# Tuning a nanobody against the RoqA carrier domain

The target was the carrier domain of the nonribosomal peptide synthase RoqA from Penicillium rubens: KPTTEQERFVRASFATALSLNEEAIGMDDSFFALGGDSITAMRVLTLCRRRNMAISMQEFLSKNTVTLFCKHVILIQ

The starting binder was a nanobody: QVQLVESGGGLVQVGGSLRLSCVVSGSIFNLGFIGWYRQAPGKRREMVADISGGGDTFYAGSVKGRFTISRDNAKKTSYLQMNNVKPEDTGVYYCRLDANGDYWGQGTQVTVSS

Predicted starting complex, target first:
């Protein structure tokens, strides 16, 4: 389902933070509907910085699917 | 407490191969990403490869097609297979574990000679 390496990484990060299998994460599933909260969301943001992807927590609250995250993340450094 | 120990570093000729190992010890749960990073003298530490808990692999563009990351969860070990090495691969290689905390190894030196 993911079509880019960026999407693969973000899906893997969602799965890691939620303790779910990567295949259980649909590209358009809300992180919070999957059982996410602010603590697990912070872990996603931290994991994505390993690949220099940044998004604020405020932005993530509204851009909370793999697809939306990838459309709105900023590549840093 | 958690410790990461890298091994397998050394001298390798341009075009050669080398395999690095990272052994994780201590109480680990919520296994996440295991990664390899490197730092050349005077440069920032950079990501080389990552492997997720589910086994998905990710590579820096400079090493794609030449390096392979893998993991053996039964041995709590990650491997970085380095093939067709180049002089710019010289540096100290560190493993990094994202689990119930962020952990780094001590590093192992890789030197590519012509």
């Amino acid at each position: 389902k993911p079509t880019t390496e960026q999407e693969r990484f973000v899906r893997a990060s969602f799965a890691t933070a939620l303790s779910l299998n990567e295949e259980a994460i649909g590209m358009d599933d809300s992180f919070f509907a999957l059982g996410g909260d602010s603590i697990t969301a912070m872990r996603v943001l931290t994991l994505c910085r390993r690949r220099n992807m940044a998004i604020s927590m405020q932005e993530f609250l509204s851009k909370n699917t793999v697809t939306l995250f990838c459309k709105h993340v900023i590549l840093i450094q | 407490q958690v410790q990461l120990v890298e091994s397998g570093g050394g001298l390798v000729q341009v075009g050669g191969s080398l395999r690095l190992s990272c052994v994780v010890s201590g109480s680990i749960f919520n296994l996440g990403f295991i990664g390899w990073y490197r730092q050349a003298p005077g440069k920032r530490r950079e990501m080389v490869a990552d492997i997720s808990g589910g086994g998905d692999t990710f590579y820096a563009g400079s090493v794609k097609g030449r390096f392979t990351i893998s993991r053996d969860n039964a041995k709590k070990t990650s491997y970085l297979q380095m093939n067709n090495v180049k002089p710019e691969d010289t540096g100290v290689y560190y493993c990094r574990l994202d689990a119930n905390g962020d952990y780094w190894g001590q590093g192992t030196q890789v030197t590519v000679s012509s």

Residues are numbered sequentially along each chain, without an antibody numbering scheme. All the complexes here were modeled, so every structure and binding outcome is a prediction rather than a measurement.

The site on the target combined a helical, largely nonpolar patch (Phe9, Ala12, Thr16, Leu47) with four arginines (Arg8, Arg43, Arg50, Arg51), two glutamates (Glu5, Glu22) and a loop from Ser19 to Asn21. The starting nanobody laid Phe33 and Phe58 against the target's Phe9, while its Asp50, Asp56 and Asp98 paired with arginines. Each design was compared with the best so far, called the template.

## Lysine at 100, serine at 101

The first design had lysine in place of Asn100 and serine in place of Gly101, and it was predicted to bind more tightly. Neither CDR3 position had held a steady contact before, but both now made backbone hydrogen bonds to the target's Arg43. The swaps may have helped by settling the loop against that arginine, though their separate effects are unknown. Both entered the template.

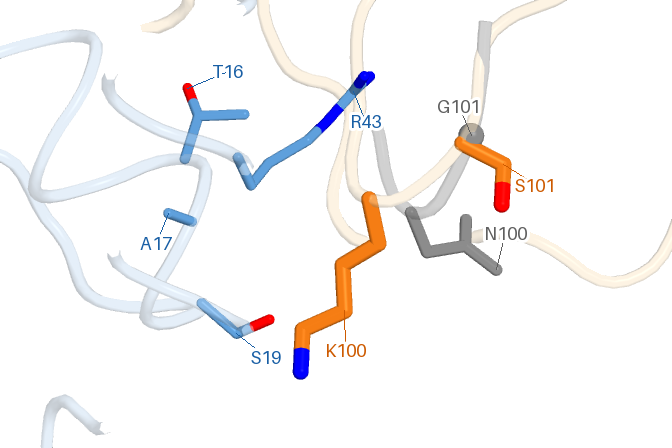
Asn100Lys and Gly101Ser near target Thr16, Ser19 and Arg43, with the old binder laid onto the new pose, old side chains gray, new ones orange and target residues blue. Here and below, any dashes link polar atoms that lie close in one sampled model; only those that persist from model to model count as bonds in the text.

## Aspartate at 52

With aspartate in place of Ser52 in CDR2, computed binding went down sharply. The serine had hydrogen-bonded to the target's Glu22, and the new design had no reliable pose. Putting one carboxylate beside another probably traded that bond for repulsion. The template kept its serine.

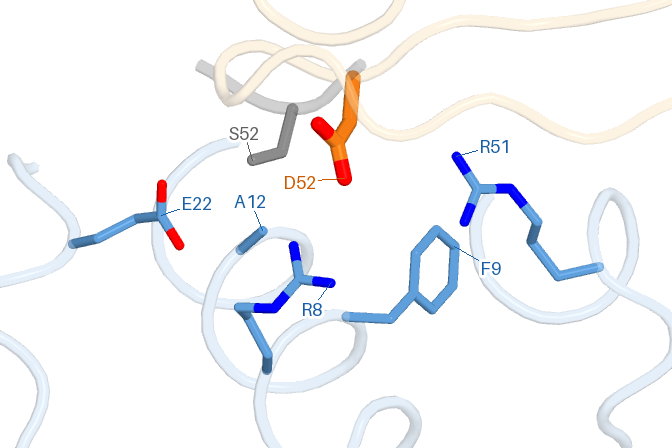
Ser52Asp with target Arg8, Phe9, Ala12, Glu22 and Arg51.

## Leucine at 33, arginine at 54

Leucine in place of Phe33, together with arginine in place of Gly54, was expected to reduce affinity greatly. In CDR1, the phenylalanine had covered the target's Phe9, Ala12, Ser13 and Arg51, whereas leucine reached only Phe9. In CDR2, the arginine gave up glycine's backbone hydrogen bond to target Glu22 and formed a salt bridge with Glu23, but also approached the like-charged Arg11. Either swap could have hurt, and neither was kept.

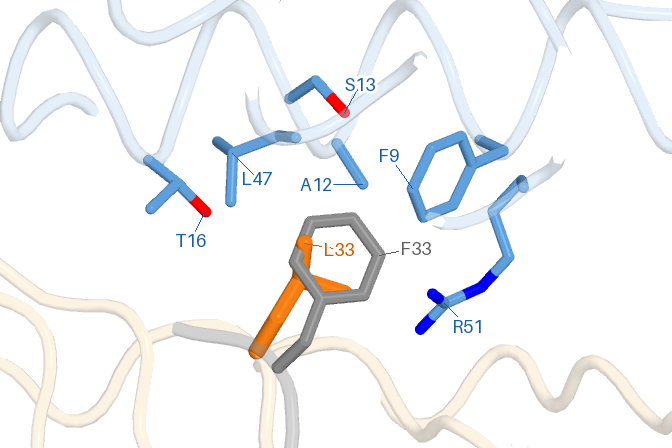
Phe33Leu against target Phe9, Ala12, Ser13, Thr16, Leu47 and Arg51.

## Tyrosine at 30, histidine at 53

Tyrosine in place of Asn30 and histidine in place of Gly53 left computed binding about level. Position 30 stayed clear of the target. The histidine made a backbone hydrogen bond to the target's Glu22, which glycine had only grazed, but the binder's Phe33 and Asp98 lost touch with target Arg51. Gains and losses may have canceled, and the template stood.

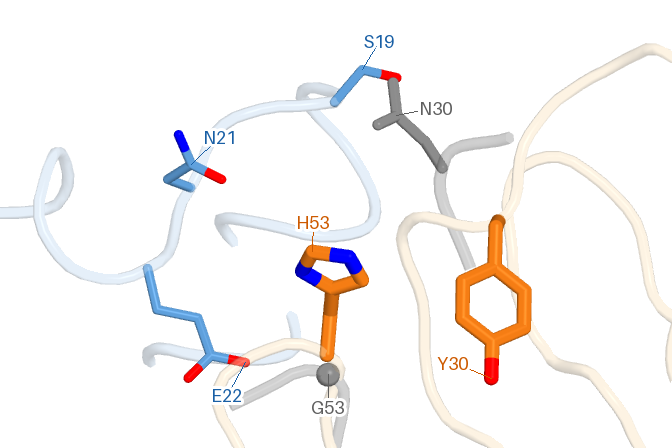
Gly53His and Asn30Tyr near target Ser19, Asn21 and Glu22.

## Glutamate at 53, asparagine at 98

A design with glutamate in place of Gly53 and asparagine in place of Asp98 was predicted to bind far more weakly. It could not be placed on the target with confidence. The aspartate had formed salt bridges with the target's Arg50 and Arg51, which a neutral amide cannot do, and the glutamate brought negative charge near target Glu22. Both were plausible causes, and both swaps were dropped.

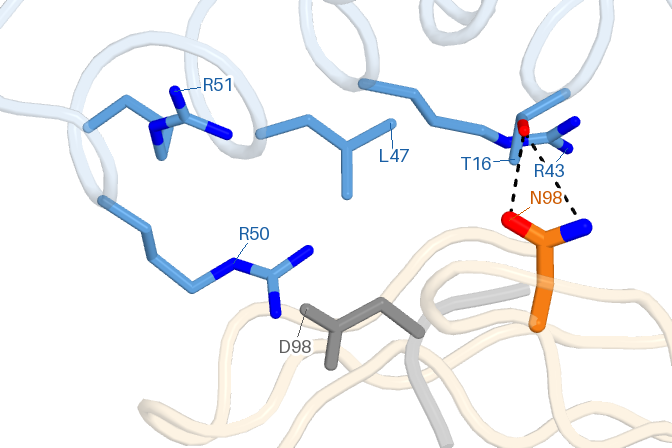
Asp98Asn with target Thr16, Arg43, Leu47, Arg50 and Arg51.

## Glycine at 28, glutamate at 98

Glycine in place of Ile28, paired with glutamate in place of Asp98, was expected to enhance affinity. Position 28 had no lasting contact before or after. Like the aspartate, the glutamate rested on the target's Leu47 and bridged Arg50 and Arg51, so the contacts did not explain the gain. A longer acid might reach those arginines more comfortably, or glycine might relax CDR1. The pair was carried forward.

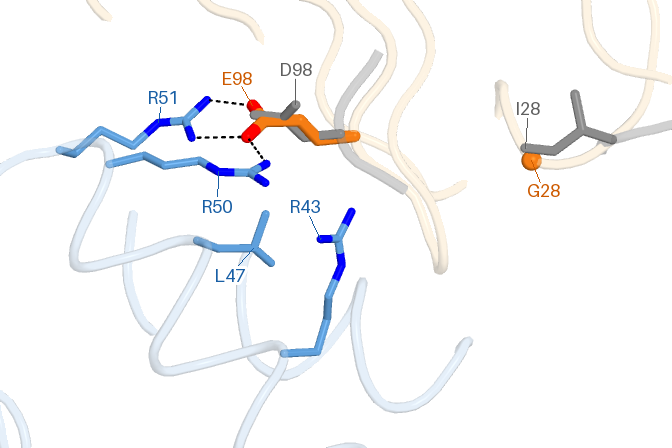
Asp98Glu and Ile28Gly, shown with target Arg43, Leu47, Arg50 and Arg51.

## Leucine at 58

Computed binding went up with leucine in place of Phe58. The CDR2 ring had lain against the target's Glu5, Arg8 and Phe9, while leucine merely brushed Glu5 and Phe9. Elsewhere, the binder's Phe33 gained target Leu47 and Arg51, and its Leu31 reached target Leu20, although Ser52 lost its hydrogen bond. The smaller side chain perhaps let CDR1 seat better. Leucine joined the template.

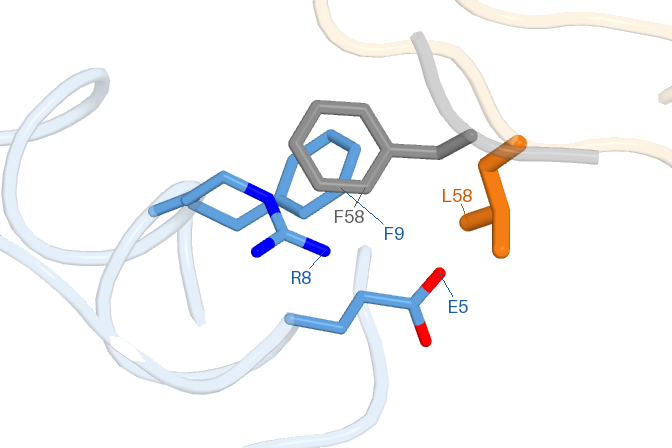
Phe58Leu beside target Glu5, Arg8 and Phe9.

## Tyrosines at 50 and 96

Putting tyrosine in place of both Asp50 and Arg96 was expected to reduce affinity severely, and no dependable pose emerged. The binder's Asp50 had formed a salt bridge with target Arg51, while its Arg96 had sat near the like-charged target Arg50. Any relief from that repulsion may have been outweighed by the lost bridge or the bulk of two rings. The template was unchanged.

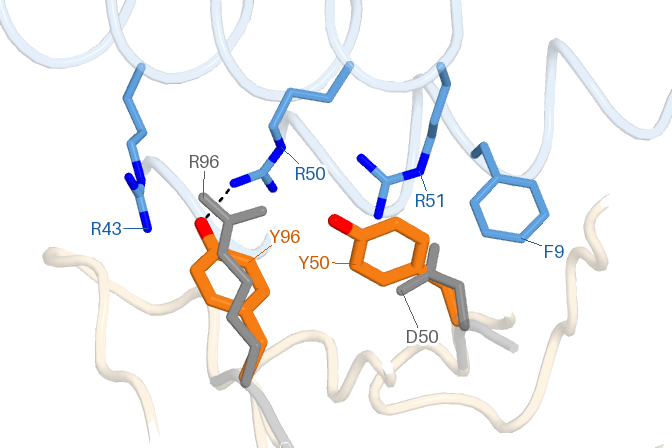
Asp50Tyr and Arg96Tyr with target Phe9, Arg43, Arg50 and Arg51.

## Leucine at 99

The design with leucine in place of Ala99 was predicted to bind about as tightly as the template. This CDR3 position kept its backbone hydrogen bond to the target's Arg43, but the larger side chain found no new partner. Small packing shifts elsewhere brought no net benefit, so alanine stayed.

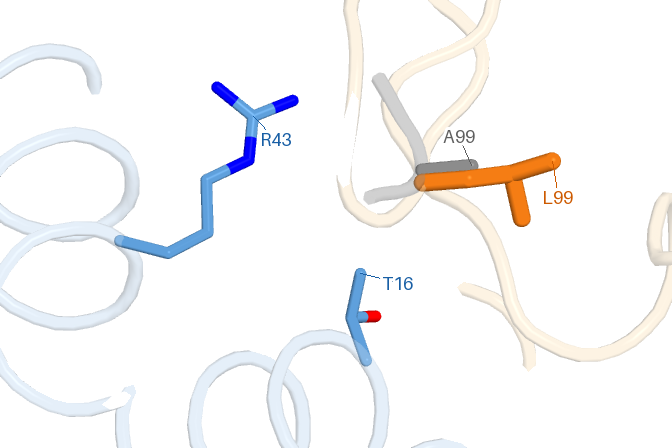
Ala99Leu near target Thr16 and Arg43.

## Aspartate at 30, phenylalanine at 99

With aspartate in place of Asn30 and phenylalanine in place of Ala99, the nanobody was predicted to bind more tightly. Position 30 still made no stable contact. The phenylalanine kept the backbone bond to the target's Arg43 and also reached Ser19, which leucine had not. The binder's Ser52 regained target Glu22, while Lys100 let go of target Arg43. The ring's reach was a plausible source of the gain, though the aspartate may have contributed. This became the template.

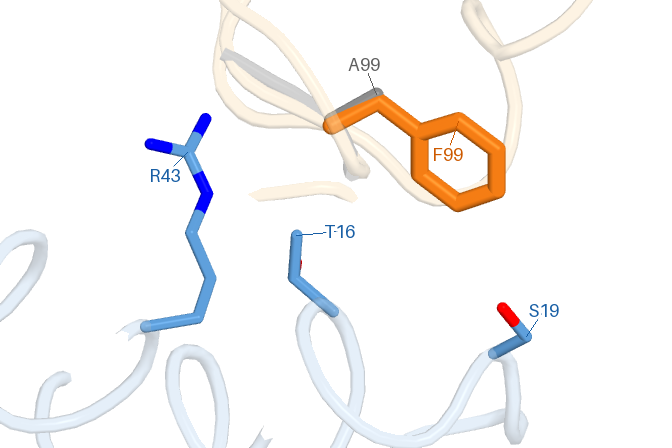
Ala99Phe with target Thr16, Ser19 and Arg43.

## Leucine at 33, phenylalanine at 58

Computed binding went down steeply with leucine in place of Phe33 and phenylalanine in place of Leu58. By now Phe33 spanned the target's Phe9, Ala12, Ser13, Thr16, Leu47 and Arg51, and leucine again held only Phe9. The ring at 58 touched target Glu5, Arg8 and Arg51 as well as Phe9, but that apparently could not replace the central packing. Both swaps were set aside.

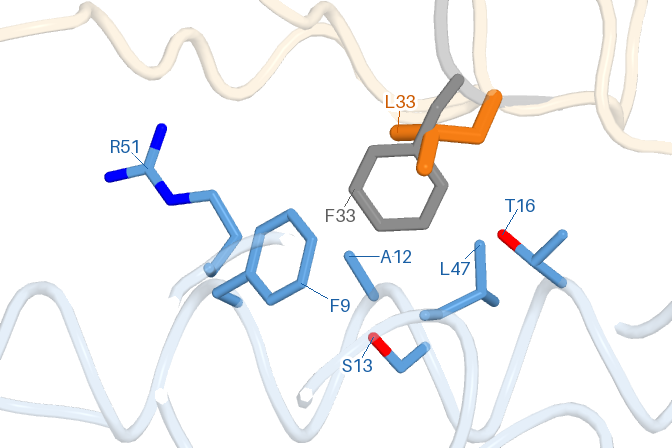
Phe33Leu facing target Phe9, Ala12, Ser13, Thr16, Leu47 and Arg51.

## Phenylalanine at 58, alanine at 99

Restoring phenylalanine in place of Leu58 and alanine in place of Phe99 gave a design predicted to bind much more weakly. Alanine kept the backbone bond to the target's Arg43 but lost Ser19. The ring at 58 added target Glu5 and Arg8, while the binder's Phe33 slipped off target Leu47. This fit the idea that bulk at 58 hinders packing at 33, although the loss at 99 could matter too. The template stayed.

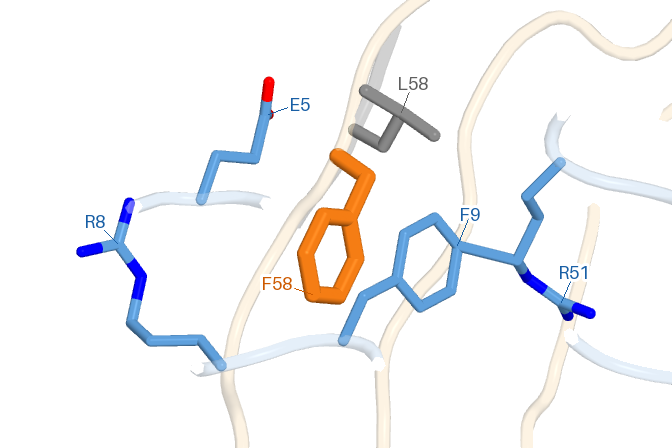
Leu58Phe with target Glu5, Arg8, Phe9 and Arg51.

## Tryptophan at 33, threonine at 50

Tryptophan in place of Phe33, combined with threonine in place of Asp50, was expected to reduce affinity substantially. The larger ring retained the target's Phe9, Ala12, Thr16 and Arg51 but missed Ser13 and Leu47. Threonine only skimmed target Arg51, where aspartate had made a salt bridge. Poorer fit, lost charge or both could have been responsible, and neither swap was adopted.

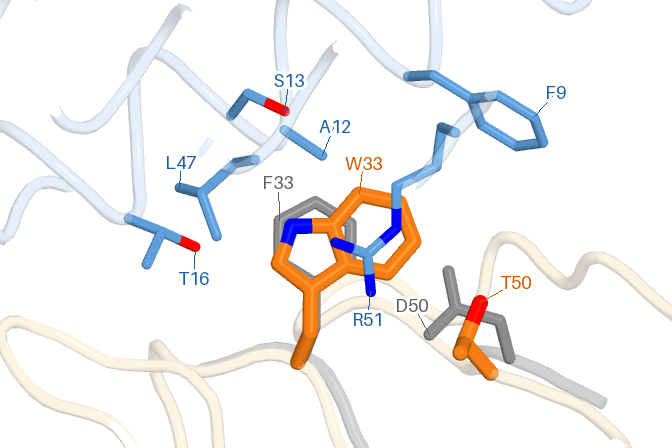
Phe33Trp and Asp50Thr with target Phe9, Ala12, Ser13, Thr16, Leu47 and Arg51.

## Leucine at 54, serine at 102

With leucine in place of Gly54 and serine in place of Asp102, computed binding went down a long way and the pose became uncertain. The glycine's backbone had bonded to the target's Glu22, an approach that a side chain might obstruct. The CDR3 aspartate had bridged target Arg43 and Arg50, and serine lacks the charge to do so. The template retained both originals.

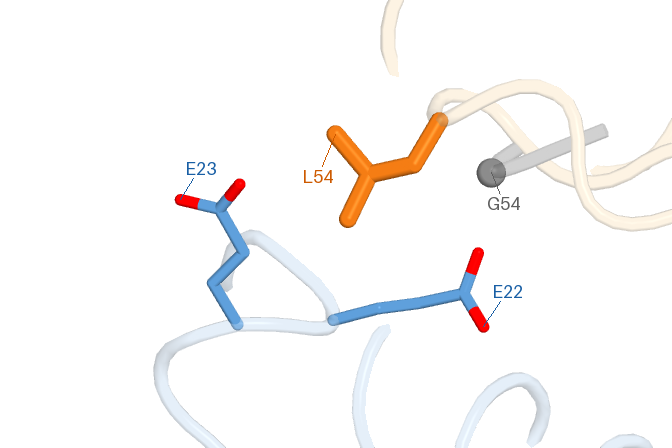
Gly54Leu near target Glu22 and Glu23.

## Valine at 33, isoleucine at 99

A nanobody carrying valine in place of Phe33 and isoleucine in place of Phe99 was predicted to bind far more weakly. Valine touched only the target's Leu47, and isoleucine kept the backbone bond to Arg43 but lost Ser19. The binder shifted, forming new salt bridges while its Ser52 and Gly54 released target Glu22. These shorter, branched side chains seemed unable to hold the earlier pose, and they were discarded.

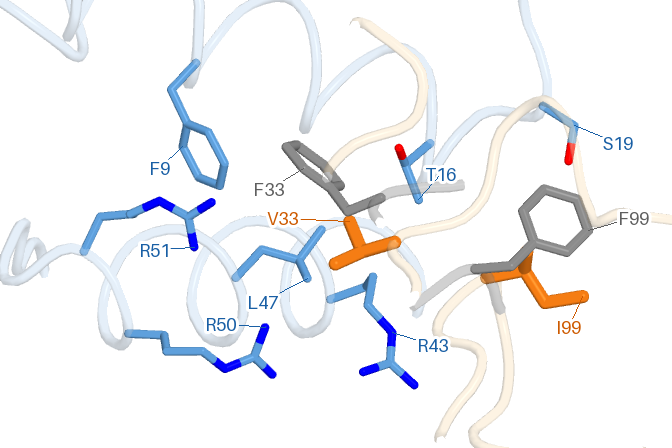
Phe33Val and Phe99Ile with target Phe9, Thr16, Ser19, Arg43, Leu47, Arg50 and Arg51.

## Proline at 53

Proline in place of Gly53 was expected to leave affinity roughly unchanged. It lightly touched the target's Ala12 and Thr16 rather than Glu22. The binder's Ser52 and Gly54 lost their bonds to that glutamate, but Ser52 now leaned on target Phe9 and Asp56 moved away from Glu22's like charge. These effects may have balanced, and glycine remained.

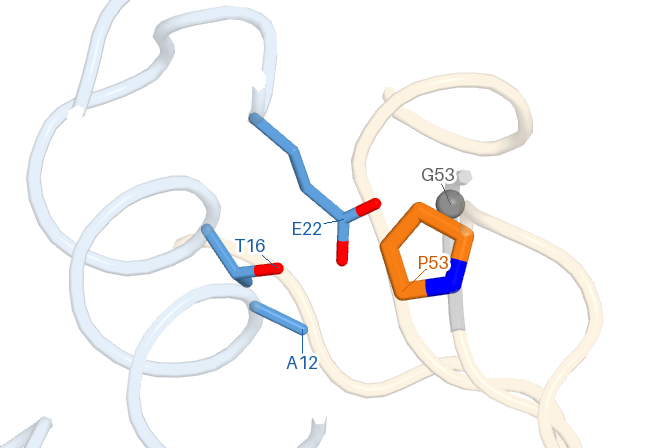
Gly53Pro near target Ala12, Thr16 and Glu22.

## Valine at 31, arginine at 52

Valine in place of Leu31 and arginine in place of Ser52 were together expected to reduce affinity markedly. No convincing pose was found. The CDR1 leucine had rested on the target's Ser19 and Asn21, with a backbone bond to Thr16, and valine may have been too short. Arginine complements target Glu22 in charge but was perhaps too large for serine's space. Neither was retained.

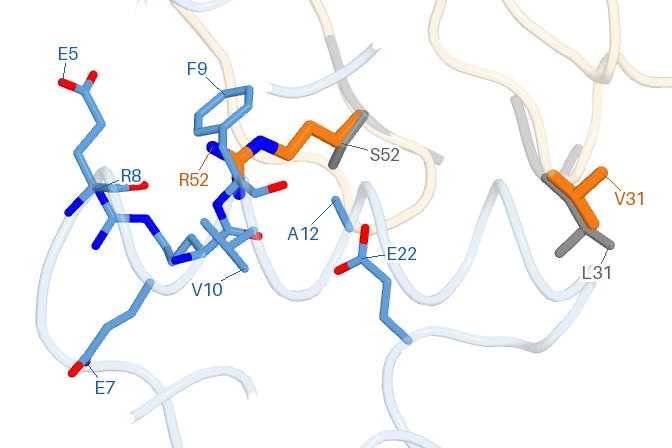
Ser52Arg and Leu31Val laid onto the earlier design's pose, with target Glu5, Arg8, Phe9, Ala12 and Glu22.

## Leucine at 33, asparagine at 58

Computed binding went down heavily with leucine in place of Phe33 and asparagine in place of Leu58. Both original side chains had met the target's Phe9, and the variant had no trustworthy pose. Shrinking one and making the other polar probably weakened the hydrophobic center. The template was left as it was.

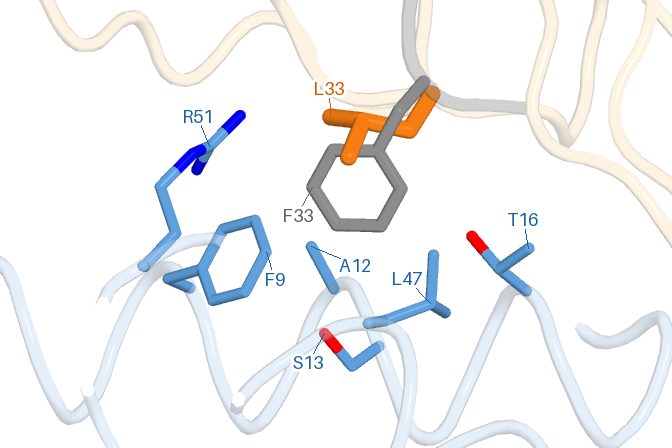
Phe33Leu shown with target Phe9, Ala12, Ser13, Thr16, Leu47 and Arg51.

## The resulting nanobody

The best design carried Gly28, Asp30, Leu58, Glu98, Phe99, Lys100 and Ser101. Its interface was modeled confidently, and it was predicted to bind far more tightly than the start.

Its sequence was: QVQLVESGGGLVQVGGSLRLSCVVSGSGFDLGFIGWYRQAPGKRREMVADISGGGDTLYAGSVKGRFTISRDNAKKTSYLQMNNVKPEDTGVYYCRLEFKSDYWGQGTQVTVSS

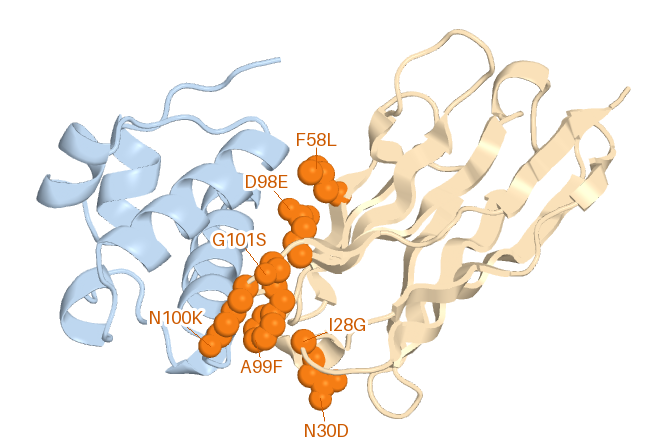
The whole final complex, with the target pale blue, the binder pale orange and side chains that differ from the start as orange spheres.

## What this target wants

The predictions favored phenylalanine at binder position 33, spread across the target's Phe9, Ala12, Ser13, Thr16, Leu47 and Arg51. Every design that replaced it had much weaker computed binding, though each also carried another swap. Beside it, leucine suited position 58 better than phenylalanine, despite touching less. Binder Leu31 and Phe99 covered the target's loop around Ser19.

Around that center, the models favored acids facing the target's arginines: Asp50 at Arg51, Asp56 at Arg8, Glu98 at Arg50 and Arg51, and Asp102 at Arg43 and Arg50. The backbone of binder residues 99 and 101 also held target Arg43.

Near the target's Glu22, the predictions favored small, neutral residues at binder positions 52 and 54, while 53 tolerated histidine or proline. The clearest thing to avoid was an acid at 52. Paired swaps also argued against bulk at 52 or 54, and against removing the negative charge at 50, 98 or 102.